The site on this bacterial thioredoxin-like fold domain-containing protein poses a mixed chemical problem: charged side chains, nonpolar patches and exposed backbone lie close together across helices, strands and loops. An antibody must cover the greasy parts while compensating the polar groups it takes out of water.

Target: MKSVKVFGPGCKRCETTEKMVRDAAAKLGIDVAIEKVTDARSIAIAGVMSTPGLAVDGKLVHAGGLPDEARLEKWLTA

Starting antibody Fv: VH: QVQLVQSGAEVKKPGASVKVSCKASGYTSDVPLYHWVRQAPGQGLEWMGRIVITLGTTKYAPRLQDRVTMTRDTSTSTVYMELSSLRSEDTAVYYCARRGKPSYSDSSPLDYWGQGTTVTVSS VL: DVVMTQSPLSLPVTLGQPASISCKSSQSLQFNKDLTFLNWFQQRPGQSPRRLIYKASNRASGVPDRFSGSGSGTDFTLKISRVEAEDVGVYYCMQTFTEPLTFGQGTRLEIK

Computed backbone of the complex, before any changes:
């Protein structure tokens, strides 16, 4: 499985990012475990300067706005 | 009605290479992730790796990563597995496999399996 | 690599009786209380493998309800409530918690 953290306070873009991760994992046929991180201190400690943020297997790969779908698929299959 | 059709049986000498193909047919599918699994005679299953057909990205089992290469041809919906420097212990049935319908609740891999390709390595 | 250990390796069963197969992993396959990355496969004689159970306890589409999976953490069980002749074959557990994906050694189920 891929472990994914979605950072953000629960905004619309954060919800869309989580859905994009779920949809990509389903399309790829991979197991994914998604954790939502909404605590502002935890977001800052993770180095997320702009939400939504995305970490895959503990590595921050994206921050700010919606991720690109092709890049998301690369991160989930790295 | 999705079918995975693999290339035919092969007999190889030690040190040679083998390239097995797996073609998806039937329903139009946007499932891009294919796995390769092998089974030595009378033995269990060994995961060899997987390829994302749309991106070409791969991940290989560490035991095989120096000898295995997976490629694809997107125009024919075909994936390939090539194993080099063959040894007698590489004698096995080689399967390709992929998941079924895309669904978050049932995202487990390996729902559809090819018929298998027997590779015999003999001196 | 995660080592998957099955027992028994050979399981003779009387037709119509229950069967139980154990699978143990060298590390936890449980991400949280709700997510466990353990699968069961059936390989009938001369056939490719077929998925039976995903996420430890969920039956795949088309799998009869006499098959059930249970367990968590490192200890898992596949049960067949009443063995039928078509159940003859080899059963494998497989983990999807981490790559490389790894299988148990298999359990051969036979009618005695």
């Amino acid at each position: 499985m891929k472990s994914v953290k979605v950072f953000g306070p629960g905004c619309k873009r954060c919800e869309t990012t989580e859905k994009m991760v779920r949809d990509a994992a389903a399309k790829l046929g991979i197991d994914v475990a998604i954790e939502k991180v909404t605590d502002a201190r935890s977001i800052a400690i993770a180095g997320v300067m702009s939400t939504p943020g995305l970490a895959v297997d503990g590595k921050l790969v994206h921050a700010g706005g919606l991720p690109d779908e092709a890049r998301l698929e690369k991160w989930l299959t790295a | 009605q999705v079918q995975l059709v693999q290339s035919g049986a092969e007999v190889k000498k030690p040190g040679a290479s083998v390239k097995v193909s797996c073609k998806a047919s039937g329903y139009t599918s946007d499932v891009p992730l294919y796995h390769w699994v092998r089974q030595a005679p009378g033995q269990g299953l060994e995961w060899m790796g997987r390829i994302v057909i749309t991106l070409g990205t791969t991940k290989y089992a560490p035991r095989l990563q120096d000898r295995v290469t997976m490629t694809r041809d997107t125009s024919t919906s075909t994936v390939y597995m090539e194993l080099s420097s063959l040894r007698s212990e590489d004698t096995a049935v080689y399967y390709c496999a992929r998941r079924g319908k895309p669904s978050y609740s049932d995202s487990s891999p390996l729902d559809y399996w090819g018929q298998g390709t027997t590779v015999t390595v003999s001196s | 690599d995660v080592v998957m250990t099955q027992s028994p390796l050979s399981l003779p069963v009387t037709l119509g009786q229950p069967a139980s197969i154990s699978c143990k992993s060298s590390q936890s396959l449980q991400f949280n209380k709700d997510l466990t990355f353990l699968n069961w496969f059936q390989q009938r004689p001369g056939q490719s493998p077929r998925r039976l159970i995903y996420k430890a306890s969920n039956r795949a589409s088309g799998v009869p309800d006499r098959f059930s999976g249970s367990g968590s953490g490192t200890d898992f069980t596949l049960k067949i409530s009443r063995v039928e002749a078509e159940d003859v074959g080899v059963y494998y557990c497989m983990q999807t918690f981490t790559e490389p994906l790894t299988f148990g050694q298999g359990t051969r189920l036979e009618i005695k």

All structures and binding outcomes here are computed rather than measured. Numbering is sequential along each chain. Each trial mutates the parent, the best design so far, initially the starting Fv.

## Trial 1

Problem: Heavy-chain L33 in CDR-H1 rests against target L28, and heavy-chain Y104 in CDR-H3 grazes target A26. Rate L33→Y with Y104→W as positive, negative or null for predicted affinity.

Solution: Negative, most likely. No reliable pose emerges, and the effects of the two enlargements cannot be separated.

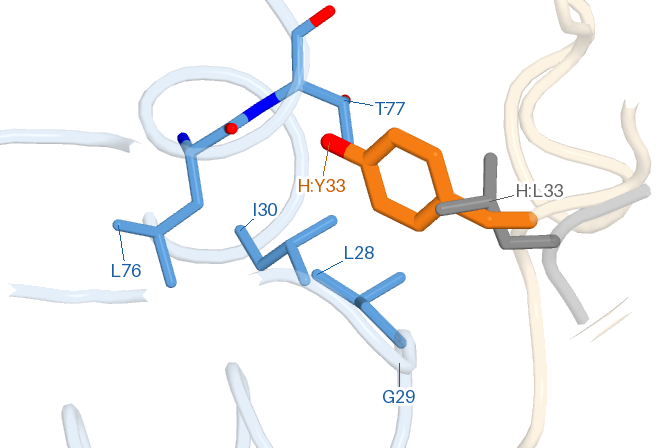
Heavy-chain L33→Y, old side chain gray and new orange, with target L28, I30 and T77 in blue. Only one of the repeated predictions is pictured each time, with dashes for its possible hydrogen bonds; some don't hold up in repeat predictions, and the text doesn't count them.

## Trial 2

Problem: Light-chain F31 in CDR-L1 lies against target M1 and A33. Is predicted binding tighter or looser after F31→L?

Solution: Looser, with an uncertain pose. Leucine keeps the nonpolar character, so the flat ring probably matters.

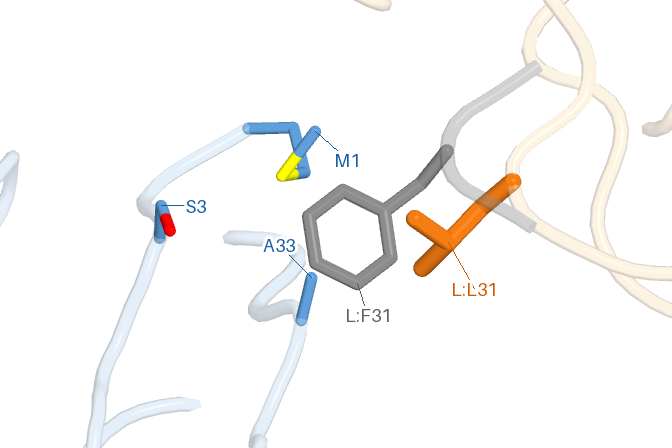
Light-chain F31→L beside target M1, S3 and A33.

## Trial 3

Problem: Heavy-chain L33 contacts target L28. Would L33→F disrupt binding in the model?

Solution: Yes, predicted binding is severely disrupted. The new contacts are unclear, but with trial 1 this suggests that aromatic rings fit poorly here.

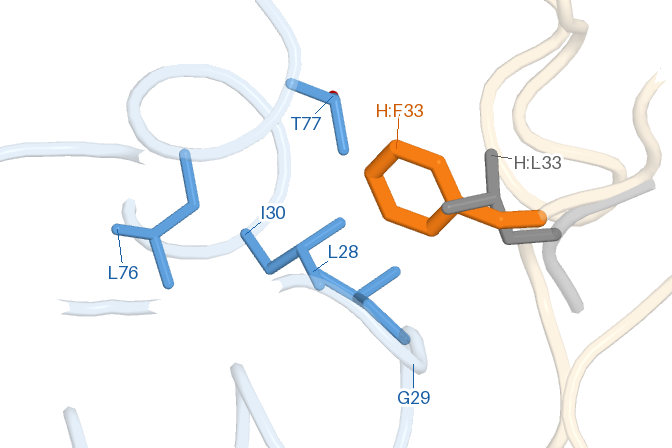
Heavy-chain L33→F near target L28, I30 and T77.

## Trial 4

Problem: Heavy-chain V52 in CDR-H2 touches target T77, and heavy-chain S107 in CDR-H3 hydrogen-bonds to target D31. Say plainly whether V52→I with S107→T helps or harms predicted binding.

Solution: Neither, really, so the parent stays. The isoleucine adds contact with target I30, the threonine loses the hydrogen bond, and nearby contacts shift. Gains and losses may cancel.

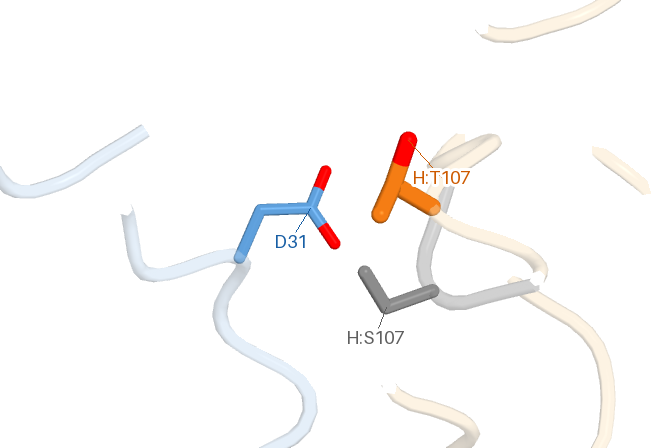
Heavy-chain S107→T beside target D31.

## Trial 5

Problem: Heavy-chain P32 in CDR-H1 sits against target K27 and L28. Light-chain T96 in CDR-L3 hydrogen-bonds to target D31 and the M1 backbone. Rate P32→R with T96→S for predicted affinity.

Solution: Null, most likely, and the pair is not kept. The arginine forms salt bridges with target E69 and E73 and a backbone hydrogen bond with K27, whose like charge is close. The serine loses the bond to target D31, possibly offsetting these gains.

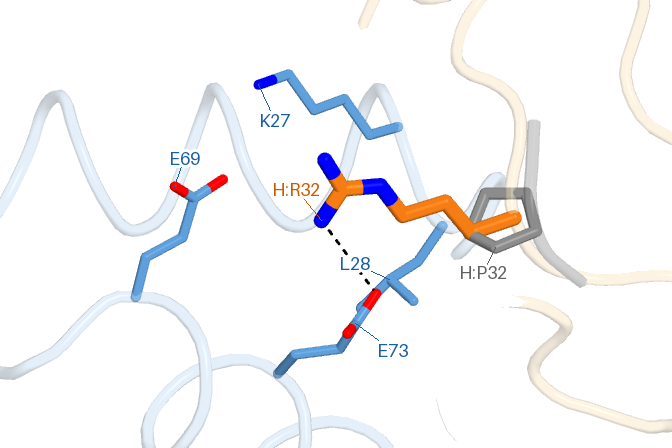
Heavy-chain P32→R with target K27, L28, E69 and E73.

## Trial 6

Problem: Heavy-chain Y104 skims target A26, and heavy-chain S107 bonds to target D31. Is modelled binding tighter or looser after Y104→E with S107→D?

Solution: Looser, with no dependable pose. Repulsion from target D31 is plausible, though either acid could be responsible.

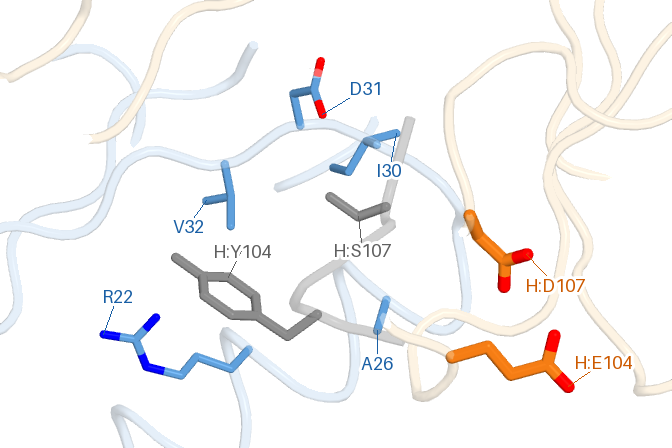
Heavy-chain S107→D and Y104→E near target R22, A26 and D31.

## Trial 7

Problem: In CDR-H3, heavy-chain P102 brushes target A26 and K27, and heavy-chain P109 brushes target G29. Would P102→E with P109→H disrupt predicted binding?

Solution: Yes, it weakens, and the pose is unsettled. Such light contacts explain little; the prolines may instead shape the loop.

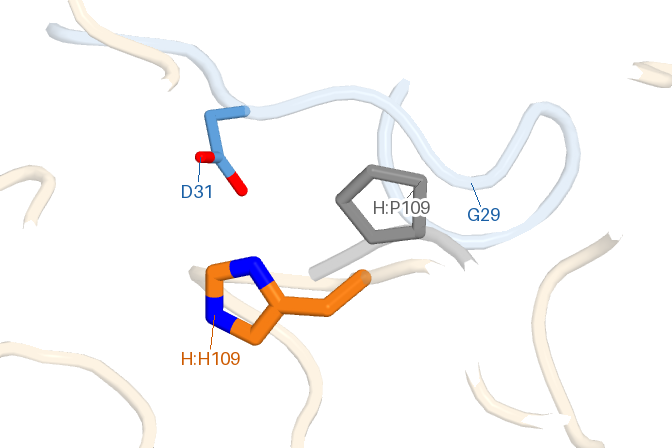
Heavy-chain P109→H near target G29 and D31.

## Trial 8

Problem: Heavy-chain D30 in CDR-H1 just reaches target K27, as heavy-chain P109 does target G29. Does D30→Y with P109→Y help or harm predicted binding?

Solution: It harms. Without a trustworthy pose, lost charge attraction and added bulk are both candidate causes.

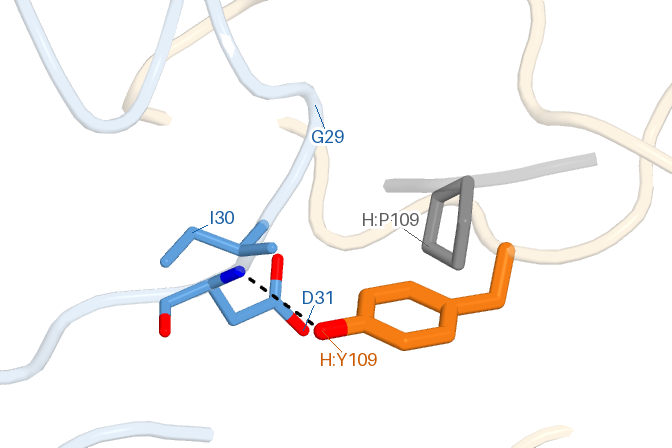
Heavy-chain P109→Y near target G29, I30 and D31.

## Trial 9

Problem: Heavy-chain R50 in CDR-H2 lies against target T77 and hydrogen-bonds to its backbone. Heavy-chain Y104 grazes target A26. Rate R50→S with Y104→F for predicted affinity.

Solution: Negative, most likely. The pose is unresolved and neither mutation is isolated, but serine is probably too short to reach that backbone.

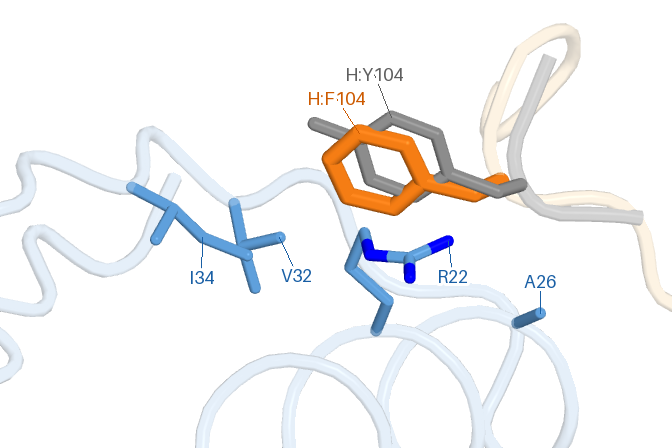
Heavy-chain Y104→F with target R22, A26, V32 and I34.

## Trial 10

Problem: Heavy-chain S107 hydrogen-bonds to target D31. Is computed binding tighter or looser after S107→L?

Solution: Much looser, with no credible pose. Leucine has no hydroxyl and probably crowds a small polar spot.

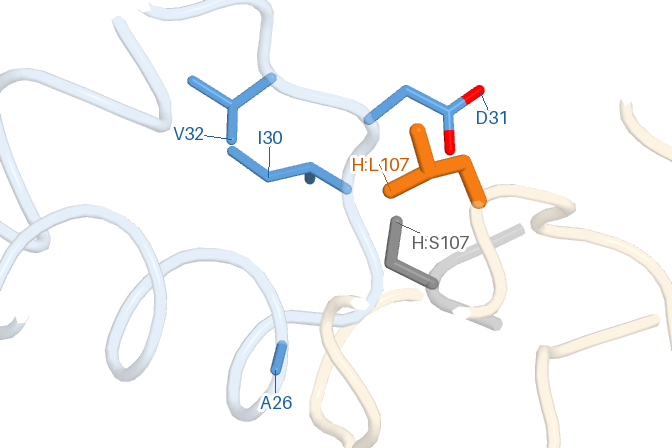
Heavy-chain S107→L near target I30, D31 and V32.

## Trial 11

Problem: Heavy-chain R50 bonds to the target T77 backbone, and heavy-chain S103 in CDR-H3 skims target A26. Would R50→M with S103→I disrupt modelled binding?

Solution: Yes, severely, leaving the contacts uncertain. Methionine cannot supply arginine's hydrogen bond, which fits trial 9, although the isoleucine may contribute.

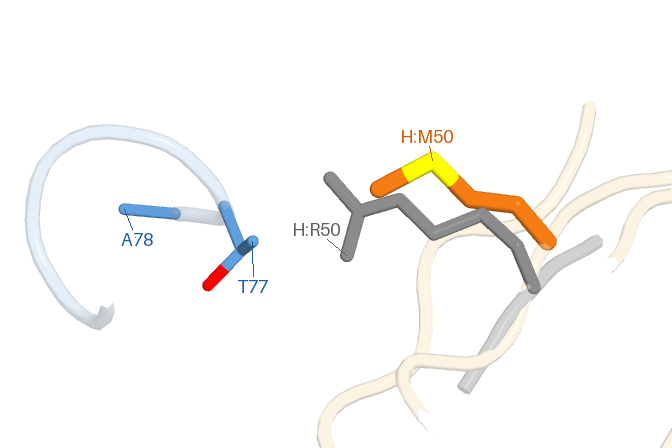
Heavy-chain R50→M beside target T77 and A78.

## Trial 12

Problem: Heavy-chain P32 touches target K27 and L28. Say plainly whether P32→R alone helps or harms predicted binding.

Solution: It helps, and this variant becomes the parent. The arginine forms a salt bridge with target E73 and a backbone hydrogen bond with K27, apparently outweighing that lysine's like charge. Heavy-chain V52 and T54 also engage target E73. The comparison suggests that light-chain T96→S cancels the benefit in trial 5.

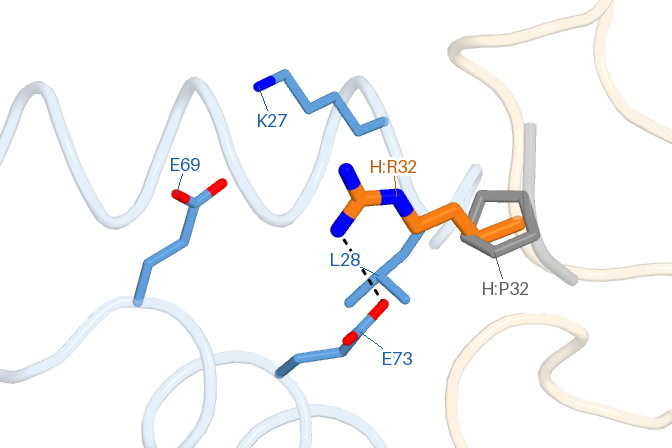
Heavy-chain P32→R beside target K27, L28, E69 and E73.

## Trial 13

Problem: In this parent, heavy-chain Y104 hydrogen-bonds to target K19 and D23 and lies along R22, D23 and A26. Heavy-chain G100 in CDR-H3 has no stable target contact. Rate G100→Q with Y104→W for predicted affinity.

Solution: Strongly positive, most likely, and both carry forward. The tryptophan covers target R22, A25 and I34, plausibly burying nonpolar surface between helix and strand. The bond to target D31 passes from heavy-chain S107 to S108. The glutamine makes no lasting contact but could influence the loop, so the credit cannot be divided. Trial 1 also contains Y104→W, hinting that its partner mutation causes the loss there.

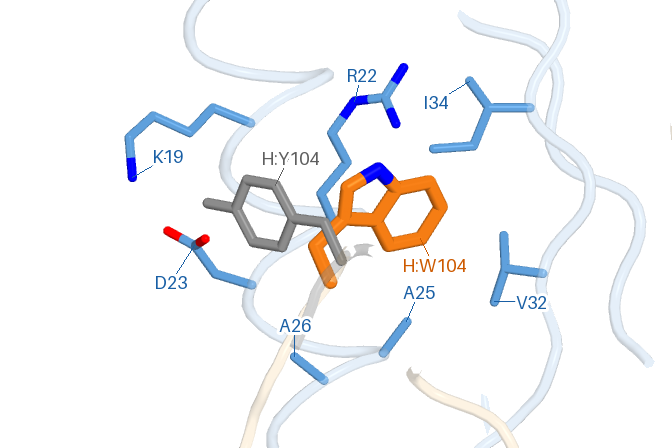
Heavy-chain Y104→W with target K19, R22, D23, A25 and I34.

## Trial 14

Problem: Heavy-chain R50 bonds to the target T77 backbone, and heavy-chain R99 in CDR-H3 rests on target G29. Is predicted binding tighter or looser after R50→H with R99→Y?

Solution: Much looser. The histidine loses target T77, and the tyrosine only grazes L28 and G29. Heavy-chain P102 loses its packing, and heavy-chain S107 its backbone bond to target I30. Removing heavy-chain R50 again looks costly, though the tyrosine may also displace CDR-H3.

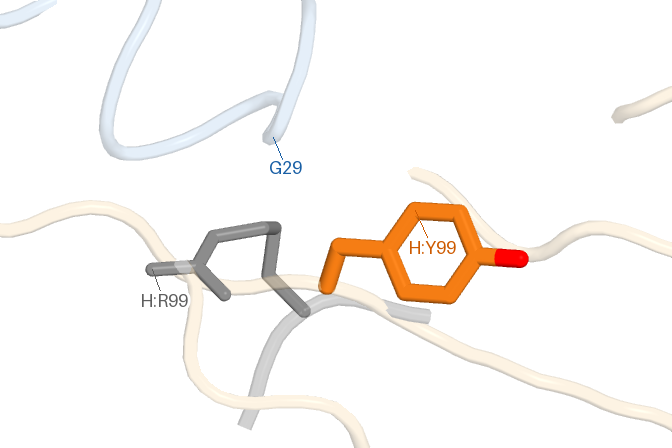
Heavy-chain R99→Y beside target G29.

## Trial 15

Problem: Heavy-chain R99 touches target G29, while light-chain F31 touches target M1, A33 and E35. Would R99→K with F31→H disrupt modelled binding?

Solution: No, predicted binding improves, and both are kept. The lysine retains the positive charge and the contact with target G29. The histidine still meets target M1 and A33, consistent with the ring preference inferred in trial 2. No new contact explains the gain.

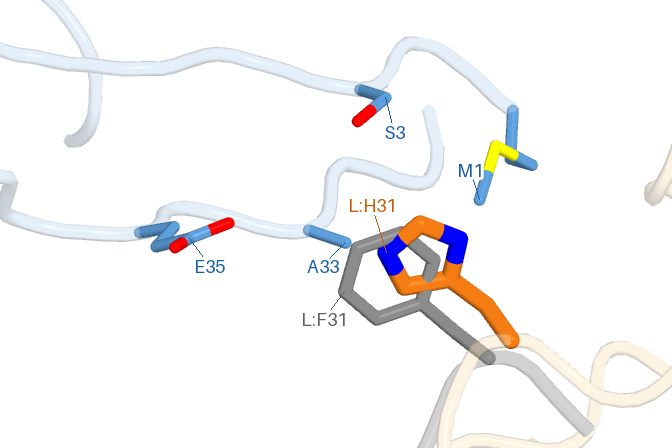
Light-chain F31→H with target M1, S3, A33 and E35.

## Trial 16

Problem: Heavy-chain L55 in CDR-H2 leans on target E73 and K74, and heavy-chain P109 brushes target G29 and D31. Does L55→Q with P109→R help or harm predicted binding?

Solution: It harms greatly. The glutamine hydrogen-bonds to target E73 and the A70 backbone, and the arginine meets I30. However, heavy-chain S107 and S108 lose their bonds to target I30 and D31. Replacing the proline may distort the loop, consistent with trials 7 and 8, though no trial isolates it.

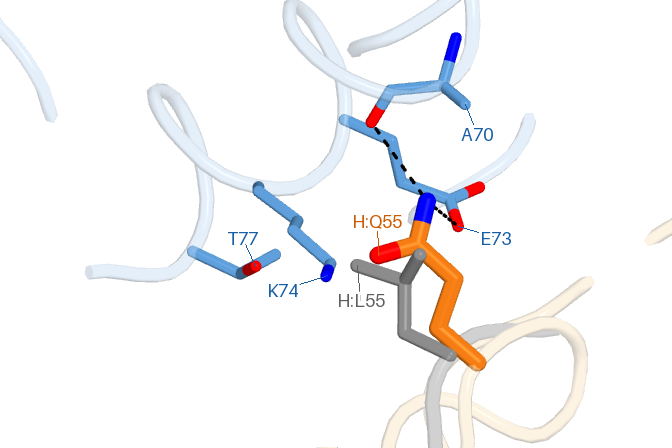
Heavy-chain L55→Q with target A70, E73, K74 and T77.

## What this target wants

The best design comes from trial 15 and is predicted to bind far better than the start. It carries heavy-chain P32→R, R99→K, G100→Q and Y104→W, plus light-chain F31→H.

Final design: VH: QVQLVQSGAEVKKPGASVKVSCKASGYTSDVRLYHWVRQAPGQGLEWMGRIVITLGTTKYAPRLQDRVTMTRDTSTSTVYMELSSLRSEDTAVYYCARKQKPSWSDSSPLDYWGQGTTVTVSS VL: DVVMTQSPLSLPVTLGQPASISCKSSQSLQHNKDLTFLNWFQQRPGQSPRRLIYKASNRASGVPDRFSGSGSGTDFTLKISRVEAEDVGVYYCMQTFTEPLTFGQGTRLEIK

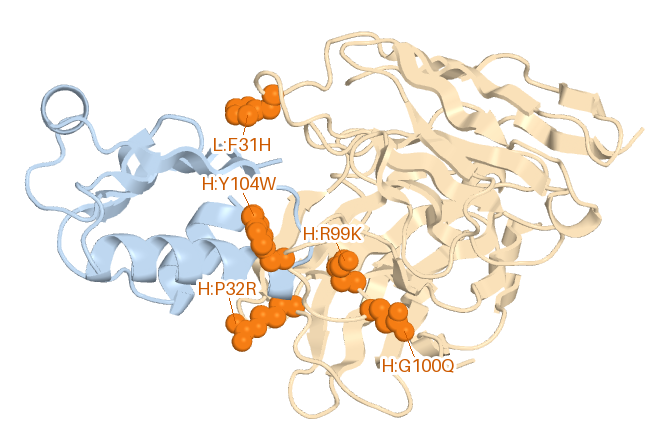
The final complex, target pale blue and binder pale orange, with mutated side chains as orange spheres.

On the heavy chain, the predictions favor arginine at 32 for target E73, leucine at 33 for target L28, and arginine at 50 for the target T77 backbone. In CDR-H3 they favor lysine at 99 against target G29, and tryptophan at 104, tested alongside glutamine at 100, over target R22, A25, V32 and I34. Small polar heavy-chain residues at 107 and 108 suit target I30 and D31.

On the light chain, they favor a flat ring at 31 over target M1 and A33, and threonine at 96 for target D31. Light-chain F37 and F97 further enclose target M1.

The predictions argue against aromatics at heavy-chain 33 and leucine at heavy-chain 107 or light-chain 31. Less directly, through paired mutations, they discourage adding acids to CDR-H3 or replacing heavy-chain R50, P102 or P109.